Mutating a nanobody against a DUF2249 protein

The target is a DUF2249 domain-containing protein from a Vulcanimicrobiota bacterium, and the sequence used may be a single domain of it.

Target sequence: MDNQKRIVRLDNRGLAPPEPMMRILTTIEDFDRDTILVANMDREPIFLFAELHDRGFAYSCDPEIGGGYLLKVYRE

Starting nanobody: QVQLQESGGGLVAAGGSLRLSCAASGNTSSINAMGWYRQAPGKERELVASINSGGIEVYADSVKGRFTISRDNAKNTVYLAMASLKPEDTAVYYCAAEESSNRYSVLLNESDSTYWGQGTQVTVSS

The predicted pose of the binder on its target:
């Protein structure tokens, strides 16, 4: 059993909907509580947030200097 | 059947750099994620970094900012650039690969790996 913390980096910039949401949801499917997704996004993914909550994930989504957003997703 | 061959290990002074390579050969068409685990004496094997065929990267928090993984899909080869090495990085580094049809799957746990290399020693002296 590996309890180390891990960071999964995913670059969703330049992709058209629904691909950014699909990549995130598929990638996090098997996350444990020690794994965090960090994703570069072009836009705030409003439709994703309810789905994350329903699947037991918390998130933050912060604007970045120069444009875009940094999304973090982790299991509660 | 897939074979993994590591190279690039060795002895390096603290603060130094090394670059590991791992080439996959054999029936590689179903390989998705590749990466490295490491095992220090008396410790459990832990993930260091991995990258899948879609370019999704995973890093242990302990190596974030110091190690960079990359992949040449045409050569089925993955590279680990290790910088700012510390004595705590001393371990046997094992290349690992995952057999999966899901291109978004990533290596997170040891049980995700299908194939293993023989390991290469990295020793960081103070």
């Amino acid at each position: 059993m590996d309890n180390q913390k891990r960071i999964v980096r995913l670059d969703n910039r330049g992709l058209a909907p629904p691909e950014p949401m699909m990549r995130i949801l598929t990638t996090i499917e098997d996350f444990d509580r020690d794994t965090i997704l960090v994703a570069n996004m072009d836009r705030e993914p409003i439709f994703l947030f309810a789905e994350l909550h329903d699947r037991g994930f918390a998130y933050s989504c912060d604007p970045e200097i120069g444009g875009g957003y940094l999304l973090k997703v982790y299991r509660e | 059947q897939v074979q993994l061959q590591e190279s690039g290990g060795g002895l390096v002074a603290a603060g130094g750099s090394l670059r590991l390579s791992c080439a996959a050969s054999g029936n590689t068409s179903s390989i998705n994620a590749m990466g490295w685990y490491r095992q220090a004496p008396g410790k459990e094997r832990e993930l260091v970094a991995s990258i899948n065929s879609g370019g999704i990267e995973v890093y242990a928090d302990s190596v974030k900012g110091r190690f960079t993984i990359s992949r040449d899909n045409a050569k089925n080869t993955v590279y680990l650039a290790m910088a700012s090495l510390k004595p705590e990085d001393t371990a046997v580094y094992y290349c690992a690969a995952e057999e999966s049809s899901n291109r978004y799957s990533v290596l997170l746990n040891e049980s995700d790996s299908t194939y293993w290399g023989q390991g290469t020693q990295v020793t960081v002296s103070s």

The target's site includes Q4 and K5, a strand from R6 to L10, a helical face from E19 to E29, and a loop bearing D30 and F31. The nanobody lays CDR2 alongside the strand, touches the start of the chain with its framework, and reaches both helix and strand with CDR3. Numbering is sequential along each chain and follows no antibody scheme.

All structures and outcomes here are computed from predicted interfaces, and none is measured. Each round mutates the working design, the best nanobody so far, and is compared with it.

1. What does S105R/N109R in CDR3 do? Result: the modelled interaction gets far weaker, and the starting design stays. Binder S105 has no lasting contact, and N109 only grazes target R6. Arginines might suit the target's nearby acidic residues, but one could also repel R6. The variant has no reliable pose in which to check either idea.

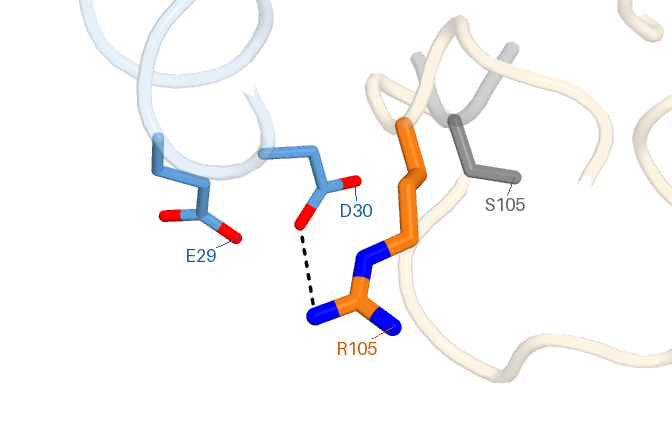
S105R near target E29 and D30, with the old side chain in gray, the new one in orange and target residues in blue. Throughout, dashed lines are the polar contacts of just the one model drawn; a bond that most other predictions lack is treated as absent in the text.

2. What about S53R/S105R/N109R, which adds an arginine in CDR2? Result: this is computed to be strongly unfavorable and is dropped. Binder S53 makes no regular contact with the target, and again no trustworthy pose emerges. Since the other two mutations already do this together, little can be learned about S53R.

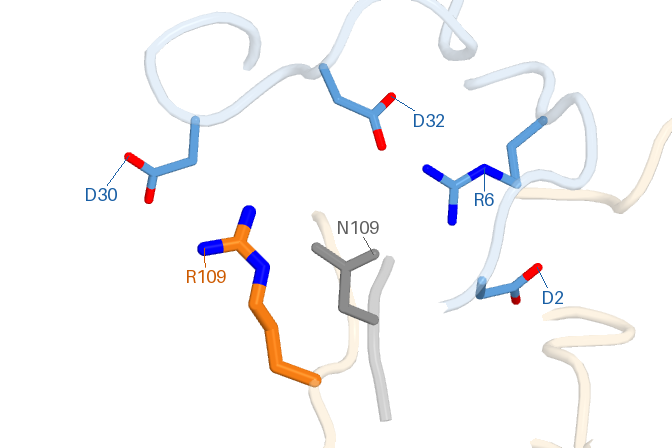
N109R laid onto the earlier design's pose, near target D2, R6, D30 and D32.

3. How does G54V/L108E, spanning CDR2 and CDR3, fare? Result: the modelled interaction is much weaker, so neither is kept. Binder G54 brushes target R23, while L108 forms a backbone hydrogen bond to target R6. The variant cannot be placed with confidence. Valine may crowd a spot suited to glycine, or glutamate may sit poorly near target D30.

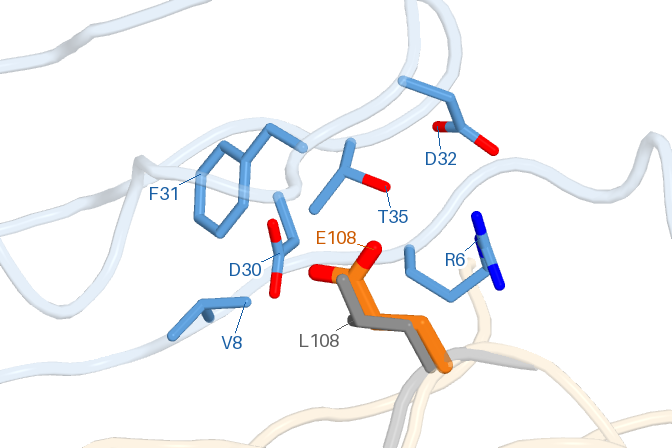
L108E laid onto the earlier design's pose, among target R6, V8, D30, F31, D32 and T35.

4. What happens with N102S/R103P/S105R in CDR3? Result: the modelled interaction gets stronger, and this becomes the working design. Binder R103 has a salt bridge with target E19 but also lies near the like-charged R23, and proline gives up both. Binder position 102 stays out of contact, while R105 just reaches target D30. Less repulsion or a stiffer loop could help, though no single mutation can take the credit.

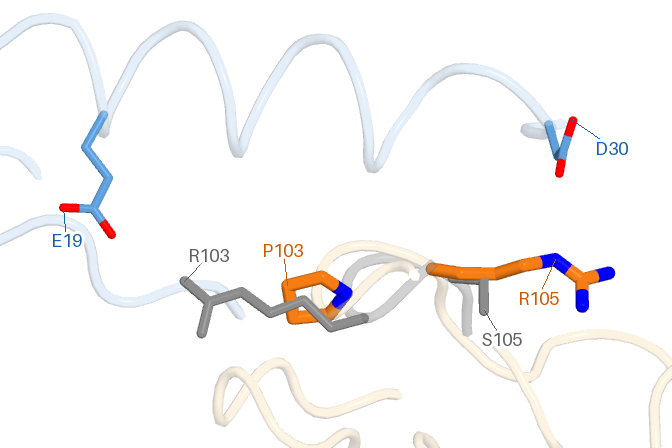
R103P and S105R, with target E19 and D30.

5. What is the effect of G55E alone, in CDR2? Result: it is computed to be favorable and is carried forward. The binder residue only skims target R9, both as glycine and as glutamate, so direct contacts do not explain the gain. A longer-range attraction to that arginine is one possibility.

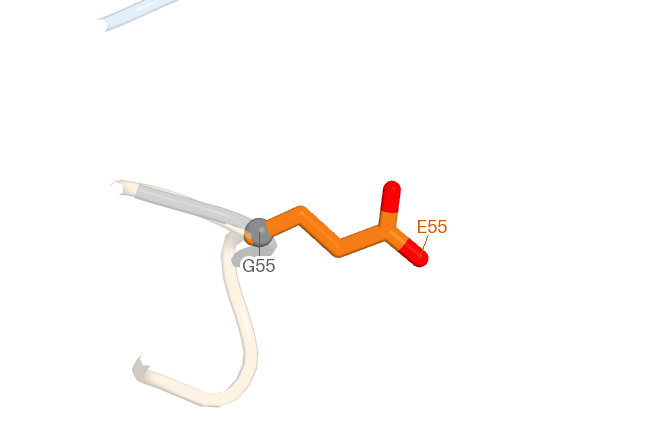
G55E, with no target residue close enough to be drawn.

6. Where does V58I/Y59H/Y104N, in CDR2 and CDR3, lead? Result: the modelled interaction weakens sharply, and the set is discarded. Binder V58 rests against target R6 and V8, Y59 pairs its backbone with target I7, and Y104 lies on target R23 and T26. No dependable pose remains. Asparagine offers much less packing surface than tyrosine, but the mutations along the strand could matter as much.

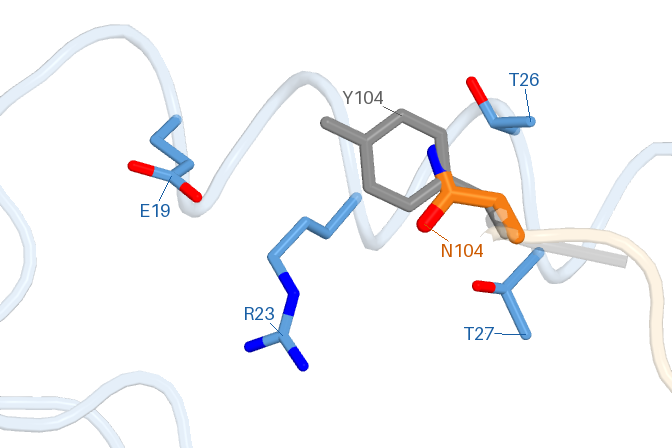
Y104N, with target E19, R23, T26 and T27.

7. What comes of S30G/E55G/L108K, one mutation in each CDR? Result: the modelled interaction gets weaker, and the working design stands. Binder L108 hydrogen-bonds through its backbone to target R6 and packs against F31. Lysine trades these for packing on R6 and a salt bridge with target D30, and binder L47 also settles against R6. Binder position 30 stays out of contact, and 55 still skims target R9. Losing leucine's nonpolar contact may cost something, but E55G also undoes the gain of round 5.

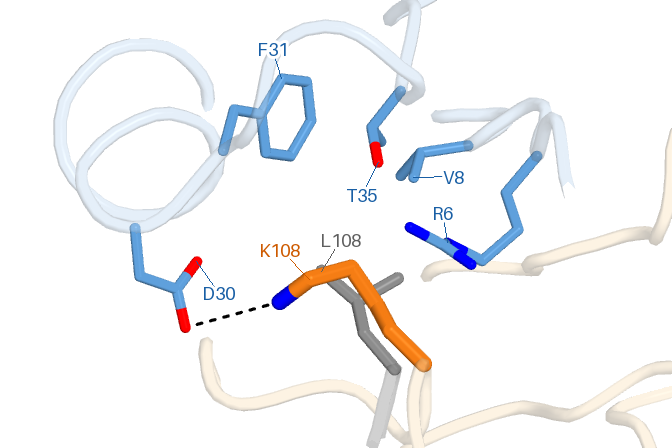
L108K, with target R6, V8, D30, F31 and T35.

8. What does E57D, which shortens a CDR2 side chain, do? Result: it is computed to be highly unfavorable and is not kept. Aspartate retains glutamate's backbone pairing with target R9 and adds packing and a salt bridge to the same residue. These contacts do not account for the loss. Aspartate generally suits β-strands less well than glutamate, which may matter in this paired segment.

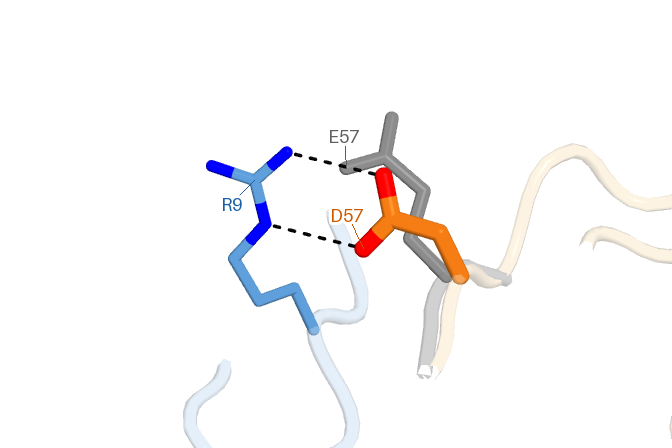
E57D beside target R9.

9. How does the design respond to R105S/N109G in CDR3? Result: the modelled interaction becomes far weaker, so both are dropped. Binder R105 has no consistent contact at this stage and N109 only grazes target R6, yet the variant has no reliable pose. The old contacts give no explanation, although glycine could loosen the loop.

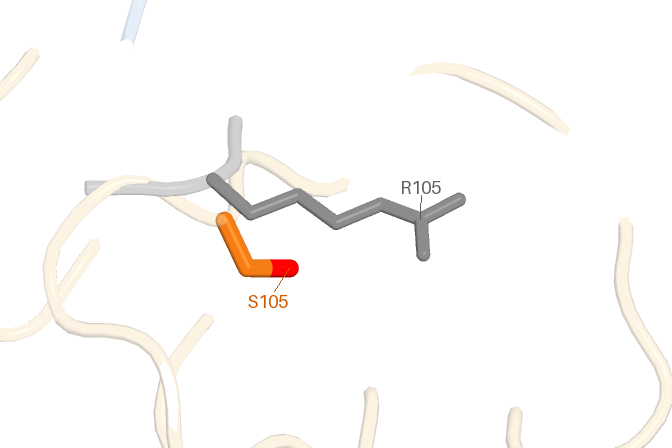
R105S laid onto the earlier design's pose, with no target residue close enough to be drawn.

10. What about I56Y/L108M/N109D, across CDR2 and CDR3? Result: the combination is computed to be very unfavorable and is set aside. Binder I56 nestles against target L10, L108 meets target R6 and F31, and N109 brushes R6. The prediction finds no convincing placement for the variant. Tyrosine may be too bulky for isoleucine's spot, though either CDR3 mutation could be responsible.

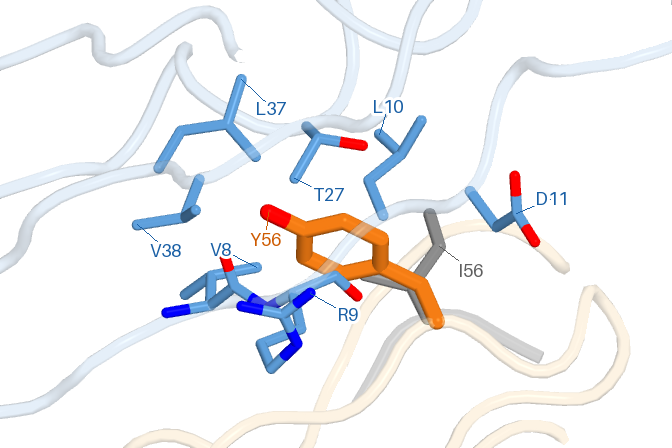
I56Y laid onto the earlier design's pose, with nearby target residues including V8, R9, L10 and T27.

11. What follows from I56F/E57I/L108T in the same two loops? Result: the modelled interaction is much weaker, and the working design is unchanged. With no trustworthy pose, the binder's contacts from I56 to target L10, E57 to R9 and L108 to R6 and F31 cannot be confirmed. An aromatic ring at 56 is again a suspect, but threonine also shrinks the nonpolar surface at 108.

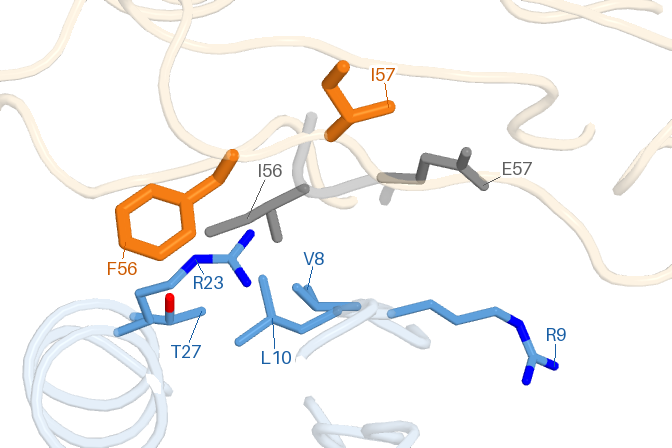
I56F and E57I, with target V8, R9, L10, R23 and T27.

12. How does Y104R/V106I/L108M in CDR3 turn out? Result: it is computed to be strongly unfavorable and goes no further. Binder Y104 packs against target R23 and T26, V106 lightly touches target V8 and T27, and L108 meets target R6 and F31. The variant's position is uncertain. Arginine at 104 could repel target R23, but that effect is not isolated.

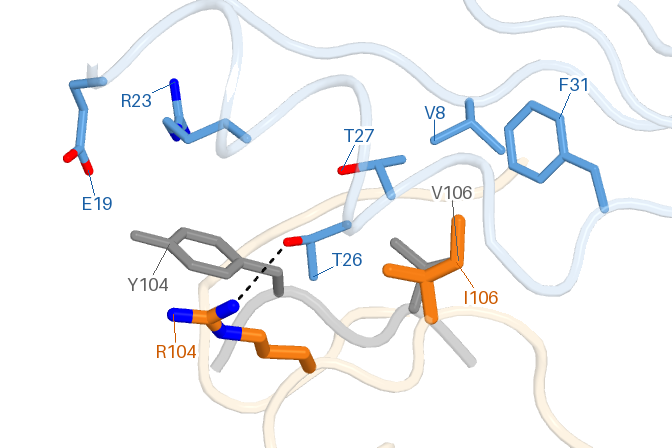
Y104R and V106I, with target V8, E19, R23, T26, T27 and F31.

13. What do I31V/L107M, in CDR1 and CDR3, bring? Result: the modelled interaction gets stronger, and both join the working design. Neither binder position touches the target consistently, before or after. Any benefit is presumably indirect, perhaps through how the loops settle, and cannot be assigned to one mutation.

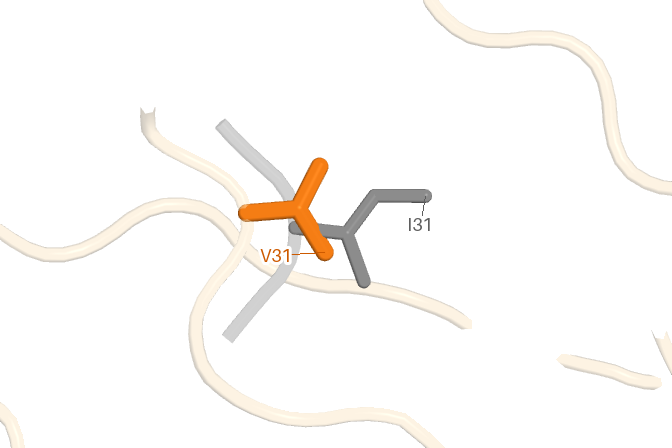
I31V, with no target residue close enough to be drawn.

14. What does S30G in CDR1 do by itself? Result: the modelled interaction is essentially unchanged, and serine stays. Neither residue makes lasting contact with the target. This suggests that the loss in round 7 comes from its other mutations.

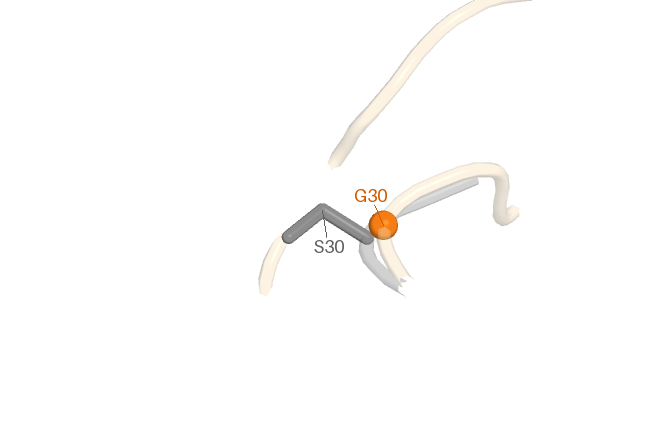
S30G, with no target residue close enough to be drawn.

15. What happens with E57S/Y59F/Y104I, in CDR2 and CDR3? Result: the modelled interaction gets far weaker, and none is kept. Binder positions 57 and 59 lose their backbone pairing with target R9 and I7 and merely skim the strand. Binder Y104 by now packs against target M22, R23 and T26 and forms a backbone hydrogen bond to T27, whereas isoleucine keeps only R23. Binder L108 also leaves target F31. Backbone bonds evidently can depend on side chains, which help position the chain.

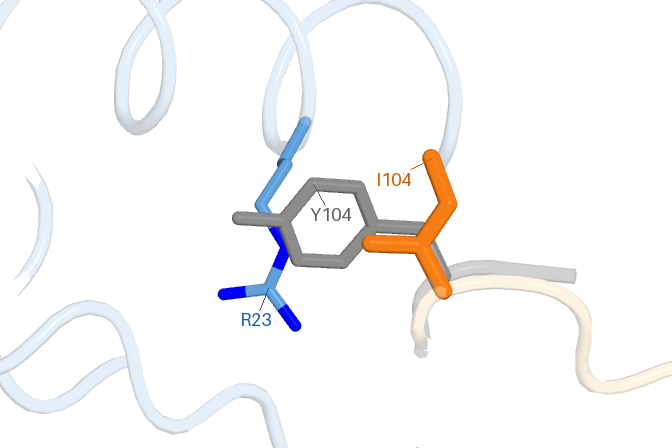
Y104I beside target R23, with the old binder laid onto the new pose.

16. How does S30G/G54A/N109R, touching every CDR, fare? Result: it is computed to be very unfavorable and is discarded. Binder position 30 remains out of contact. Binder G54 now forms a backbone hydrogen bond to target R23, which alanine only brushes, and position 109 shifts from grazing target R6 to grazing D30. Binder M107 gains packing on target R6, but Y104 loses its contacts with target M22, R23 and T27. As S30G alone is neutral, suspicion falls on the other two.

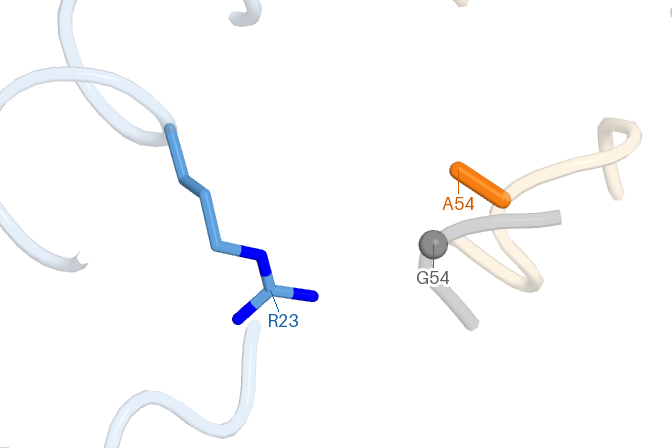
G54A beside target R23.

17. What is the effect of E55R/N109R, in CDR2 and CDR3? Result: the modelled interaction is much weaker, so the working design holds. Binder position 55 loses its light touch on target R9, possibly through repulsion, and R109 again just reaches target D30. Binder E46 loses its hydrogen bond to target Q4, and Y104 comes off target M22 and R23. The similar loss in round 16 suggests that N109R displaces CDR3, though it is never tested alone.

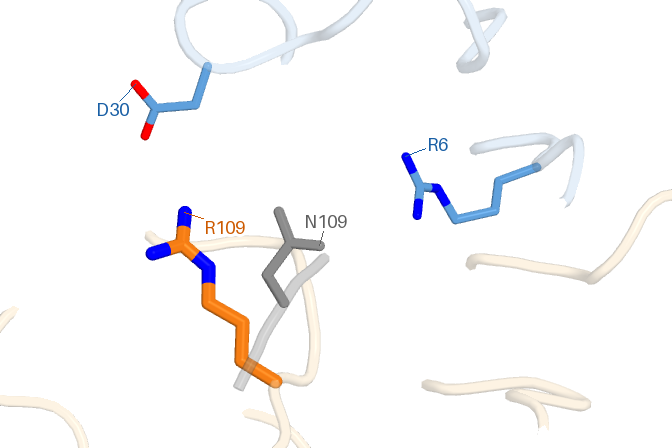
N109R, with target R6 and D30.

The best design carries I31V/G55E/N102S/R103P/S105R/L107M, from rounds 4, 5 and 13. Its modelled interaction is far stronger than that of the start, and its interface is predicted with confidence.

Final nanobody: QVQLQESGGGLVAAGGSLRLSCAASGNTSSVNAMGWYRQAPGKERELVASINSGEIEVYADSVKGRFTISRDNAKNTVYLAMASLKPEDTAVYYCAAEESSSPYRVMLNESDSTYWGQGTQVTVSS

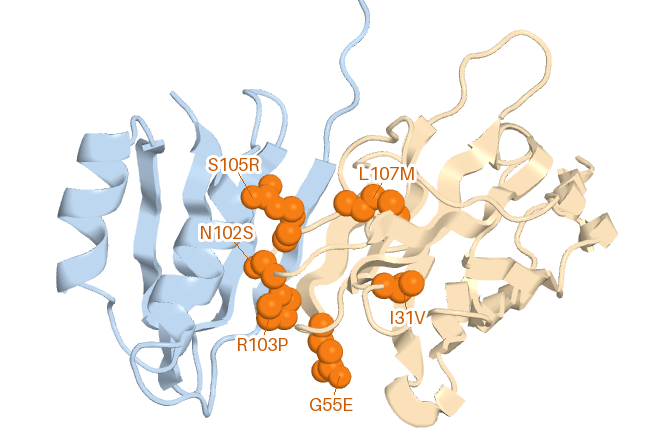
The final complex, with the target in pale blue, the binder in pale orange and side chains that differ from the start as orange spheres.

Along the target's strand, the predictions favor backbone pairing from binder E57, Y59 and D61 to target R9, I7 and K5. Aliphatic side chains at binder 56 and 58 cover target L10, R6 and V8, while framework E46, L47, A60 and K64 hold target Q4 and I7. Glutamate is preferred over aspartate at binder 57 and over glycine at 55.

On the target's helix and the following loop, the predictions favor tyrosine at binder 104 across M22, R23 and T26, glycine at 54 beside R23, valine at 106 against T27, and leucine at 108 against R6 and F31. Arginine at binder 105 ends up forming salt bridges with target E29 and D30.

The predictions disfavor aromatics at binder 56, larger residues at 54, and replacing Y104, L108 or N109, although all of this evidence comes from combined mutations. Nor do they reward salt bridges as such: one is lost in a favorable round, and others appear in unfavorable ones.